# Designing an antibody Fv against cytochrome b-c1 complex subunit 6

The target is eukaryotic cytochrome b-c1 complex subunit 6: MADEEPVDPKKHMEDVCKAKCTREWRAYEDCVFRVRKDDTGNKHCTGQYFDYWHCVDKCVAPKLFTKLK

The starting Fv, numbered sequentially along each chain: VH: QVQLQQSGAELVKPGASVKLSCKASGYTFTTYFINWVRQRPEQGLEWIGWIEPEAGRTQYNEKFKGKATLTTDTSSSTAYMQLSRLTSEDSAVYFCARSYGAEYLDYWGQGTLVTVSA VL: DIVMTQSPATLSVTPGDRVSLSCRASQSASFFLHWYQQKSHESPRLLIKYIDIRVSGIPSRFSGSGSGSDFTLSINSVEPEDVGVYYCQNIHGMLLTFGAGTKLELK

In silico complex, binder last:
């Protein structure tokens, strides 16, 4: 059993997991760049946004459950 | 015409909670995030957090976790921020502002003054 | 945690001056860098998004430049109505951060 005690374990795990979702972040960033000049509000990066958070959430959830054991 | 209309000034005692509102009009409420920003007297802007009205996802500045809680009511196009355990350090003007995604703040409300005094 | 450093803290100018306001990020900001103006007793107003894209209605005397971690807001001929505080803002990890601001005032 590991006795690591980060000051904020959820925040630490999110930071680790964000770094593992680089492909999804680049896809979001690329989309934002493509639509950055739009002033109509009709172009958006909603799909890429959800893909990024899905990646982060899937990474975080198992790590929190491991800490609870 | 995009508008963010904020609730009126609050005078509250230390230890109390307050719930501020931000009513949006002139655009499709669910397609933009609502951000909250604090400005203490003679100070700069501090980002508090954003909420995505469609799914309810929030992100907070670490400084405000446990202090601020963001919610929305999509049927009334209104965003809310509850501030808890108020102290004199929380006396400030609080702005709401919309963003396209977690990016720039294109329209701002007029601000709500919160004064925490014994 | 990204830190946005603005300099100078205060800039005293004469109408017609060309001025530059500096914003430096502690890490690369990519193109997620925006500028706001706040006049006394008003809400902030978005001036420039994504480094150099002026929003509709903003006078052409305002321009933005920079890349990576070093950014500049330029006013090529200051007008008296430009008095106020200017903030840069970055997005990092879906979190927003403002600089401390540069106060622009008349001599």
């Amino acid at each position: 059993m590991a006795d690591e005690e980060p000051v904020d374990p959820k925040k630490h795990m999110e930071d680790v997991c964000k770094a593992k979702c680089t492909r999804e972040w680049r896809a979001y960033e690329d989309c934002v760049f493509r639509v950055r000049k739009d002033d109509t509000g009709n172009k958006h990066c909603t799909g890429q946004y959800f893909d990024y958070w899905h990646c982060v959430d899937k990474c975080v959830a198992p790590k929190l459950f491991t800490k609870l054991k | 015409q995009v508008q963010l209309q904020q609730s009126g000034a609050e005078l509250v005692k230390p230890g109390a909670s307050v719930k501020l509102s931000c009513k949006a009009s002139g655009y499709t409420f669910t397609t933009y995030f609502i951000n909250w920003v604090r400005q203490r007297p003679e100070q700069g802007l501090e980002w508090i957090g954003w909420i995505e009205p469609e799914a309810g996802r929030t992100q907070y500045n670490e400084k405000f976790k446990g202090k601020a809680t963001l919610t929305t009511d999509t049927s009334s196009s209104t965003a809310y921020m509850q501030l808890s355990r108020l102290t004199s350090e929380d006396s400030a003007v609080y702005f709401c502002a919309r963003s396209y995604g977690a990016e720039y703040l294109d329209y701002w409300g007029q601000g709500t003054l919160v004064t925490v005094s014994a | 945690d990204i830190v946005m450093t603005q300099s100078p803290a205060t800039l005293s100018v004469t109408p017609g001056d060309r001025v530059s306001l500096s914003c430096r990020a502690s890490q690369s900001a990519s193109f997620f860098l925006h500028w706001y103006q706040q006049k006394s007793h008003e809400s902030p107003r978005l001036l420039i998004k994504y480094i150099d894209i002026r929003v509709s209605g903003i006078p052409s005397r305002f321009s933005g430049s920079g890349s990576g971690s070093d950014f500049t807001l330029s006013i090529n001929s200051v007008e008296p109505e430009d008095v106020g505080v200017y903030y840069c803002q970055n997005i990092h990890g879906m979190l927003l951060t403002f600089g401390a601001g540069t106060k622009l005032e008349l001599k």

Every structure and effect on binding described here comes from a model's predictions, not from measurement.

## VH Y100E + VL F32I + VL K49E

What happens when CDR-H3 and CDR-L1 each give up a ring and a framework charge is reversed? The variant is far less likely to bind, by the model.

In the starting baseline, VH Y100 rests against target H44 and hydrogen-bonds to the C45 backbone. VL F32 covers target W25, E29 and V32, while VL K49 bonds to the backbone of target R36 and D38. The variant cannot be placed reliably, so its contacts are unknown.

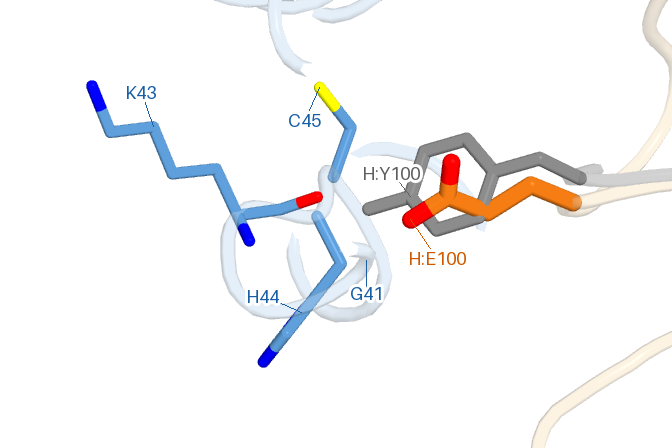
VH Y100E overlaid on the baseline pose near target H44 and C45, with the old side chain gray, the new one orange and target residues blue. In every panel, a dashed line is a polar contact in that particular model; a bond that most other predictions lack is treated as absent in the text.

## VH Q59S + VL F31I

How do smaller side chains fare in CDR-H2 and CDR-L1? They are predicted to weaken binding sharply.

The baseline's VH Q59 lies against target W53, and VL F31 spans target E29, V32 and F33. Serine and isoleucine may lack the necessary reach, though the variant's pose is too uncertain to tell.

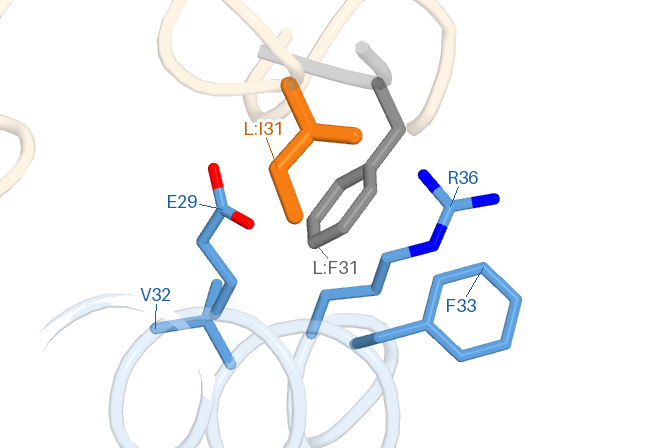
VL F31I beside target E29, V32, F33 and R36.

## VL F32Y + VL Y50W + VL I53D

What about a hydroxyl in CDR-L1, with a larger ring and an acid in CDR-L2? The combination is computed to be highly unfavorable.

VL Y50 normally meets target V32 and R36, and VL I53 lies along target R36 and K37. Aspartate could complement those positive charges but sacrifices nonpolar surface, while the added bulk at VL 32 and 50 may crowd target V32. With no dependable pose, these remain guesses.

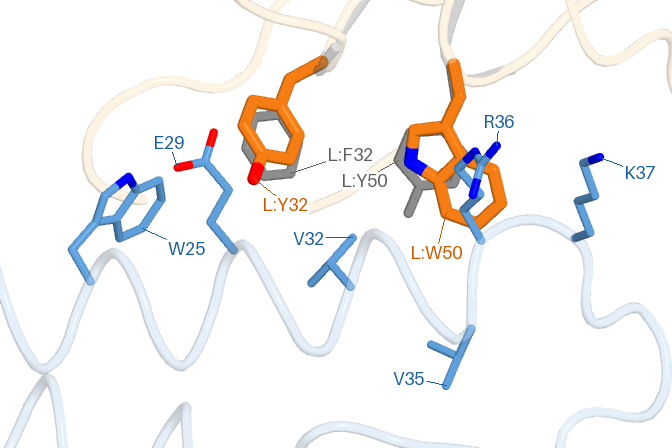
VL F32Y + VL Y50W overlaid on the baseline pose near target W25, E29, V32 and R36.

## VH R57W + VH Q59I + VL I53W

How does the design respond to hydrophobic substitutions in CDR-H2 and CDR-L2? It is expected to be a much weaker binder.

VH R57 and Q59 both contact target W53, and the arginine forms a salt bridge with target D57. Tryptophan cannot supply that charge, a plausible cost, although the new arrangement is unresolved.

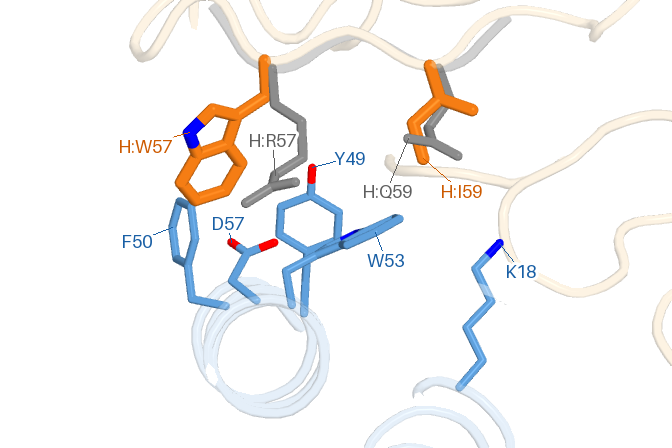
VH R57W + VH Q59I overlaid on the baseline pose near target K18, W53 and D57.

## VH F33W + VH E103Q + VL I53W

What do tryptophans in CDR-H1 and CDR-L2 do alongside an amide in CDR-H3? By the model, they make the Fv far less likely to bind.

In the baseline, VH F33 touches target Y49, and VH E103 hydrogen-bonds to target Y28. The variant has no trustworthy pose. Both variants carrying VL I53W fare badly, but neither tests it alone.

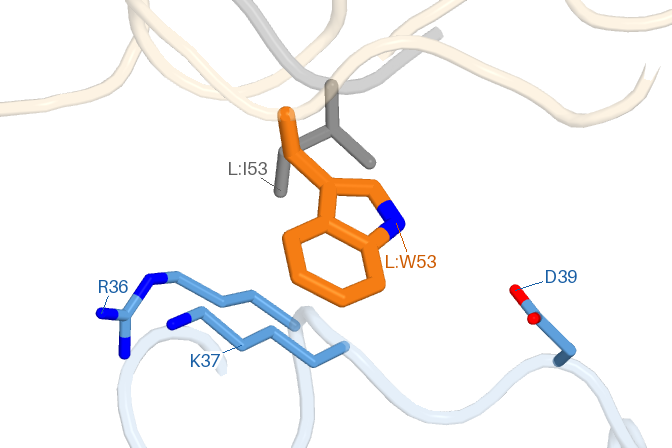
VL I53W beside target R36, K37 and D39.

## VH F33V + VH E103L

And if those same VH positions become aliphatic? This pair is predicted to strengthen binding, and it becomes the baseline.

VH L103 gives up glutamate's hydrogen bond to target Y28 and nestles against both Y28 and V32, a ring and a branched side chain that plausibly suit leucine. VH V33 loses the contact with target Y49 and finds no lasting replacement. The contacts point toward leucine, but the two effects are not separated.

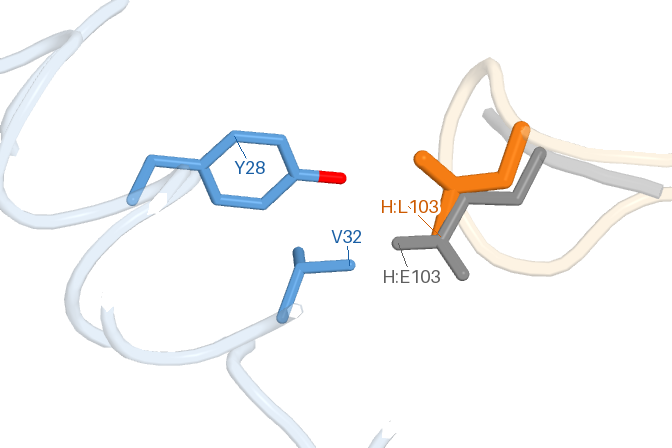
VH E103L beside target Y28 and V32.

## VH Y100N + VL F31M + VL I53F

What follows from removing rings in CDR-H3 and CDR-L1 and adding one in CDR-L2? A much weaker binder is expected.

The baseline's VH Y100 contacts target H44 and now hydrogen-bonds to target T46, while VL F31 still covers target E29, V32 and F33. Losing these broad rings may be costly, but the model cannot settle on a pose.

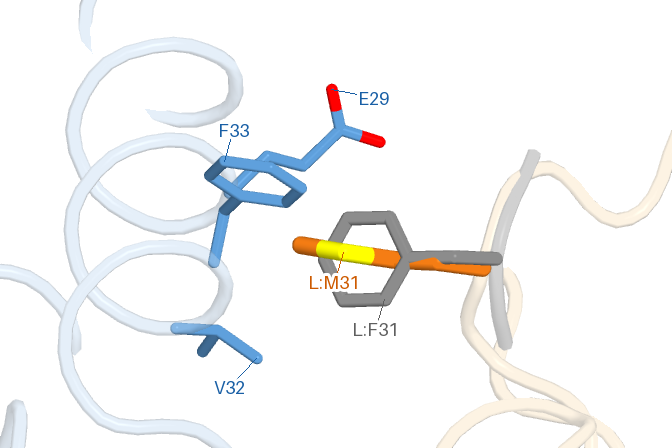
VL F31M beside target E29, V32 and F33.

## VH L103T + VL I53V + VL L95I

How do these beta-branched residues fare in CDR-H3, CDR-L2 and CDR-L3? They are computed to be strongly unfavorable.

VH T103 only grazes target Y28 and loses V32, suggesting that it is too short. VL V53 keeps target R36 and K37, while VL I95 drops a marginal contact with target K18. Elsewhere, VH Q59 loses a hydrogen bond to target K18, and VL M94 leaves target Y52.

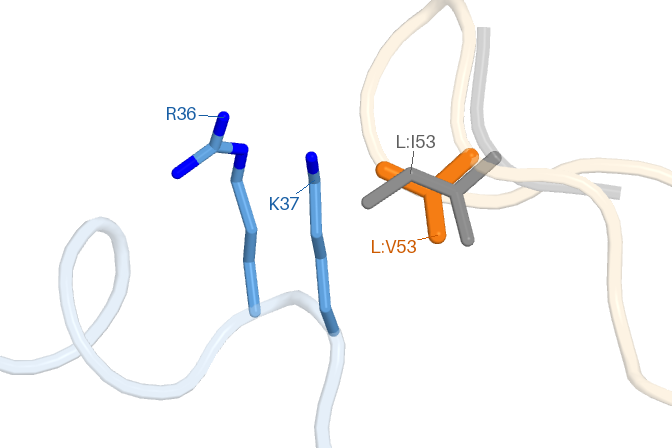
VL I53V beside target R36 and K37.

## VH A102D + VL L95T

What does added polarity do in CDR-H3 and CDR-L3? It is predicted to weaken binding greatly.

VH A102 merely brushes target Y28, as VL L95 does target K18. Such faint contacts do not explain the result, and the variant offers no reliable structure to inspect.

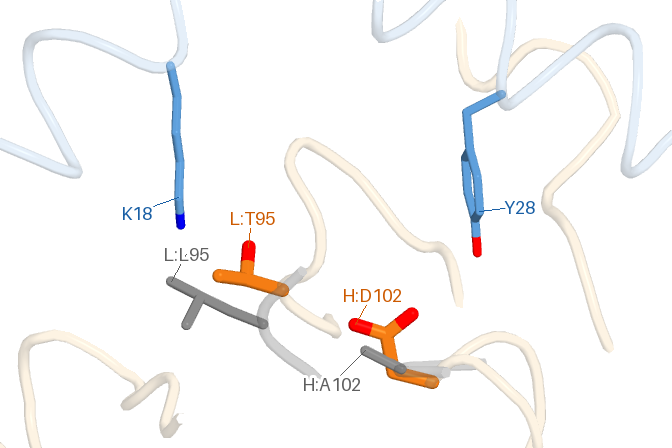
VH A102D + VL L95T with target K18 and Y28.

## VL G93L + VL M94F

What comes of enlarging neighboring CDR-L3 residues? The variant is more likely to bind, by the model, and both substitutions join the baseline.

VL L93 keeps glycine's backbone hydrogen bond to target K18 and adds packing against target K18 and W25. VL F94 meets the same aromatic cluster as methionine: target W25, Y28, Y49, Y52 and W53. Together they probably fill this surface more fully.

Farther away, VH R57 gains a salt bridge to target E14 and VH T58 hydrogen-bonds to target K11, while VL K49 loses its bonds to the target backbone.

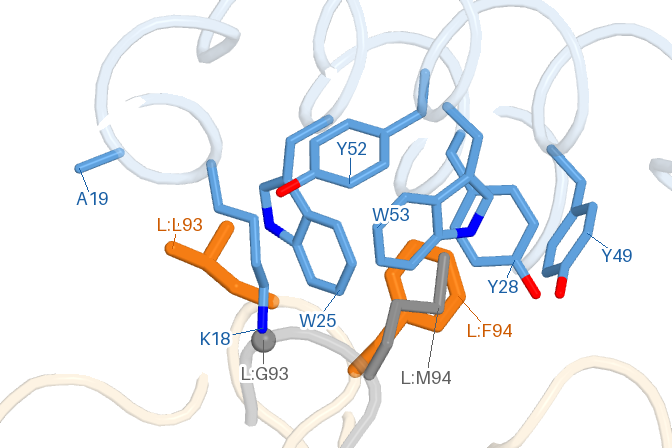
VL G93L + VL M94F among target K18, W25, Y28, Y49, Y52 and W53.

## VH R57G + VH L103E

What if CDR-H2 takes a glycine and CDR-H3 returns to glutamate? The result is expected to be a far weaker binder.

VH G57 loses the salt bridges to target E14 and D57 and the contact with W53. Nearby, hydrogen bonds from VH T58 to target K11 and VH Q59 to target E14 disappear. VH E103 regains its bond to target Y28 and still touches V32, so the visible damage centers on CDR-H2.

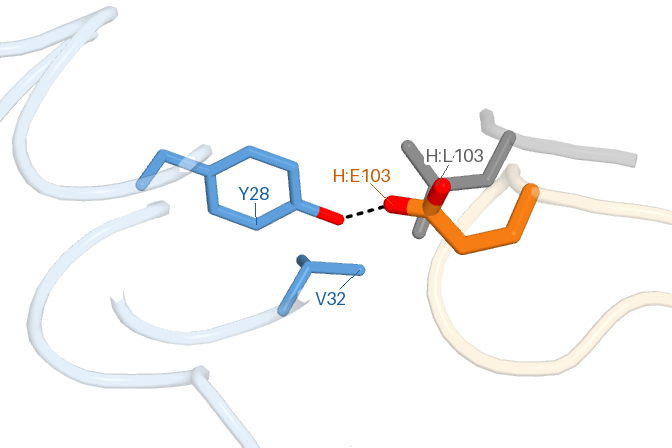
VH L103E beside target Y28 and V32.

## VH R57L + VL L93I

How does leucine serve at that CDR-H2 site, with isoleucine in CDR-L3? The pair is computed to be very unfavorable.

VH L57 stays against target W53 but cannot form salt bridges. VL I93 touches target W25 and Y52 but loses K18, backbone bond included. Hydrogen bonds from VH E52 to target Y49 and VH T58 to target K11 also vanish. Nonpolar contact apparently cannot replace this polar network.

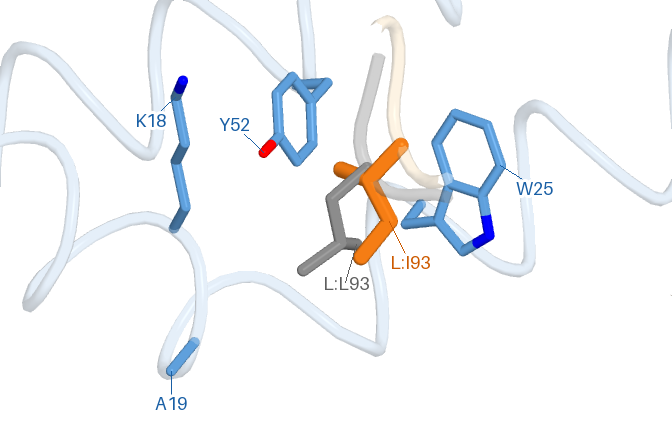
VL L93I beside target K18, A19, W25 and Y52.

## VL F31N + VL L93I

What if the same isoleucine accompanies an asparagine in CDR-L1? This is predicted to weaken binding.

VL N31 retains target F33 but no longer reaches E29 or V32, and VL I93 again exchanges target K18 for Y52. Either loss could matter.

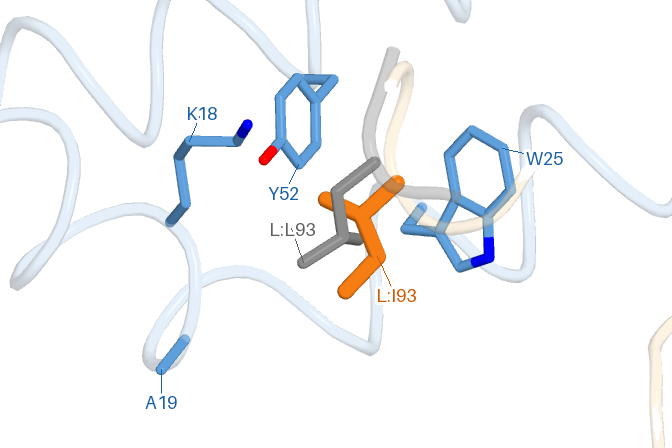
VL L93I with target K18, W25 and Y52.

## VH Q59N + VH G101L + VL L93T

How do shorter residues in CDR-H2 and CDR-L3 combine with a larger one in CDR-H3? The model finds this variant less likely to bind.

VH L101 keeps its backbone bond to target Y28 and adds packing with Y28, C45 and Y49. However, VH N59 retains only a hydrogen bond to target K18, giving up E14 and W53, and VL T93 holds only target W25. These losses may outweigh the new packing.

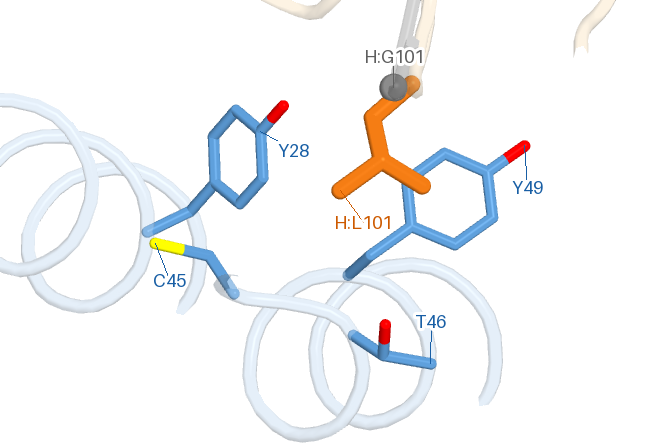
VH G101L beside target Y28, C45, T46 and Y49.

## VH G101Q + VH A102G + VL H92Y

What do glutamine and glycine in CDR-H3 bring, together with tyrosine in CDR-L3? They are computed to be favorable and are carried into the baseline.

Where glycine offered just a backbone bond, VH Q101 hydrogen-bonds to target Y28 and lies against Y28 and Y49. VL Y92 settles onto target W25, which histidine only skimmed. VH 102 has no persistent contact before or after. Better coverage of the aromatic cluster may explain the gain.

Elsewhere, VH Y60 reaches target K11, VL F31 target R36, and VL L93 target Y52, while VH Y100 loses its packing with target H44.

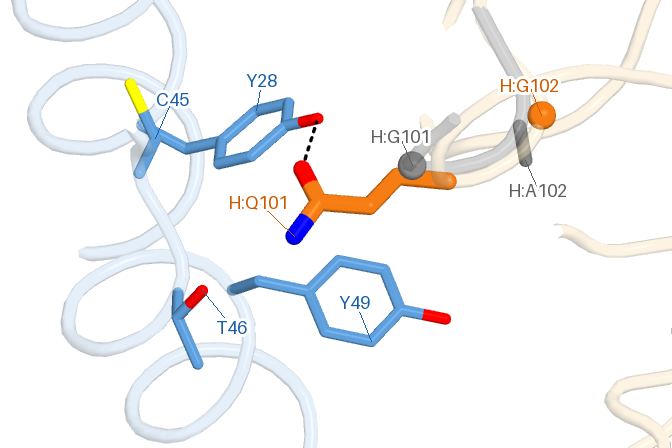
VH G101Q + VH A102G beside target Y28, C45, T46 and Y49.

## VL S30I + VL F32M + VL I91L

How do these nonpolar substitutions in CDR-L1 and CDR-L3 play out? Predicted binding is essentially unchanged, and the baseline stays.

VL I30 loses serine's hydrogen bond to target E29, and VL F31 slips off target R36. VL M32 trades target W25 for Y28 while keeping E29 and V32, and VL L91 makes fuller contact with target W25. Gains and losses seem to cancel.

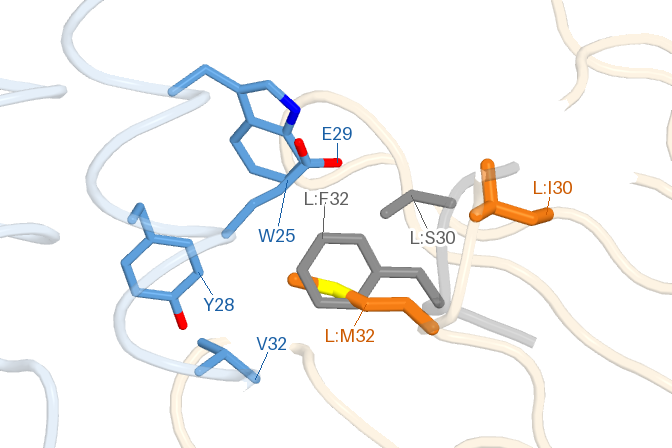
VL S30I + VL F32M beside target W25, Y28, E29 and V32.

## VH Q101E + VL I53V + VL L93G

What about an acid in CDR-H3 with smaller residues in CDR-L2 and CDR-L3? The variant is expected to be a weaker binder.

VH E101 preserves glutamine's contacts, but VL V53 loses target R36. VL G93 keeps its backbone bond while shedding the packing against target K18, W25 and Y52. Reduced coverage is a likely cause, though the new charge could contribute.

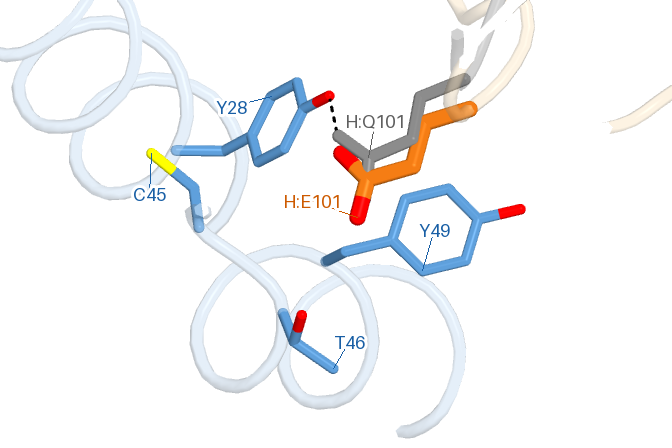
VH Q101E beside target Y28, C45, T46 and Y49.

## VH F33V + G101Q + A102G + E103L and VL H92Y + G93L + M94F

The best design overall carries these substitutions. It has a confidently modelled interface and is predicted to be far more likely to bind than the starting Fv.

Its sequence: VH: QVQLQQSGAELVKPGASVKLSCKASGYTFTTYVINWVRQRPEQGLEWIGWIEPEAGRTQYNEKFKGKATLTTDTSSSTAYMQLSRLTSEDSAVYFCARSYQGLYLDYWGQGTLVTVSA VL: DIVMTQSPATLSVTPGDRVSLSCRASQSASFFLHWYQQKSHESPRLLIKYIDIRVSGIPSRFSGSGSGSDFTLSINSVEPEDVGVYYCQNIYLFLLTFGAGTKLELK

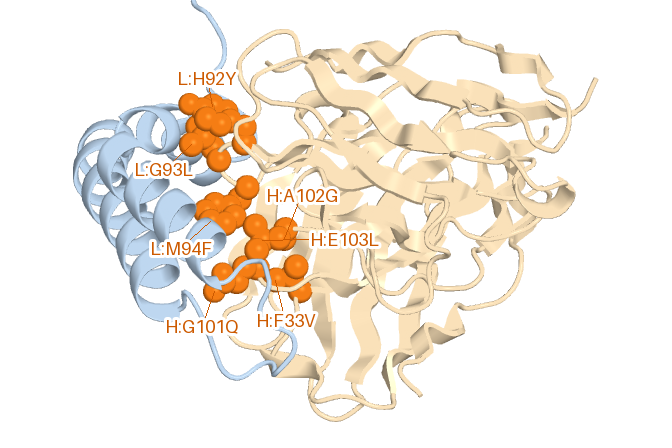
The final complex, with the target pale blue, the binder pale orange and side chains that differ from the start as orange spheres.

## What this target wants from a binder

The predictions favor generous coverage of target W25, Y28, Y49, Y52 and W53. Aromatics at VL 92 and 94 supply it, along with glutamine at VH 101 and leucine at VH 103. Leucine at VL 93 combines packing with a backbone bond to target K18, which isoleucine, threonine and glycine do not.

Around that core, they favor long polar side chains in CDR-H2: VH R57 for target E14 and D57, and VH Q59 for target E14 and K18. Rings at VL 31 and 50 and isoleucine at VL 53 cover the target stretch from E29 to K37, while VH Y100 bonds to target H44 and T46.

They disfavor variants that remove the charge at VH 57, shorten VH 59, put threonine at VH 103, strip the ring from VL 31 or VH 100, or place an aromatic at VL 53. Since every variant combines substitutions, each of these preferences is an inference from the pattern of outcomes.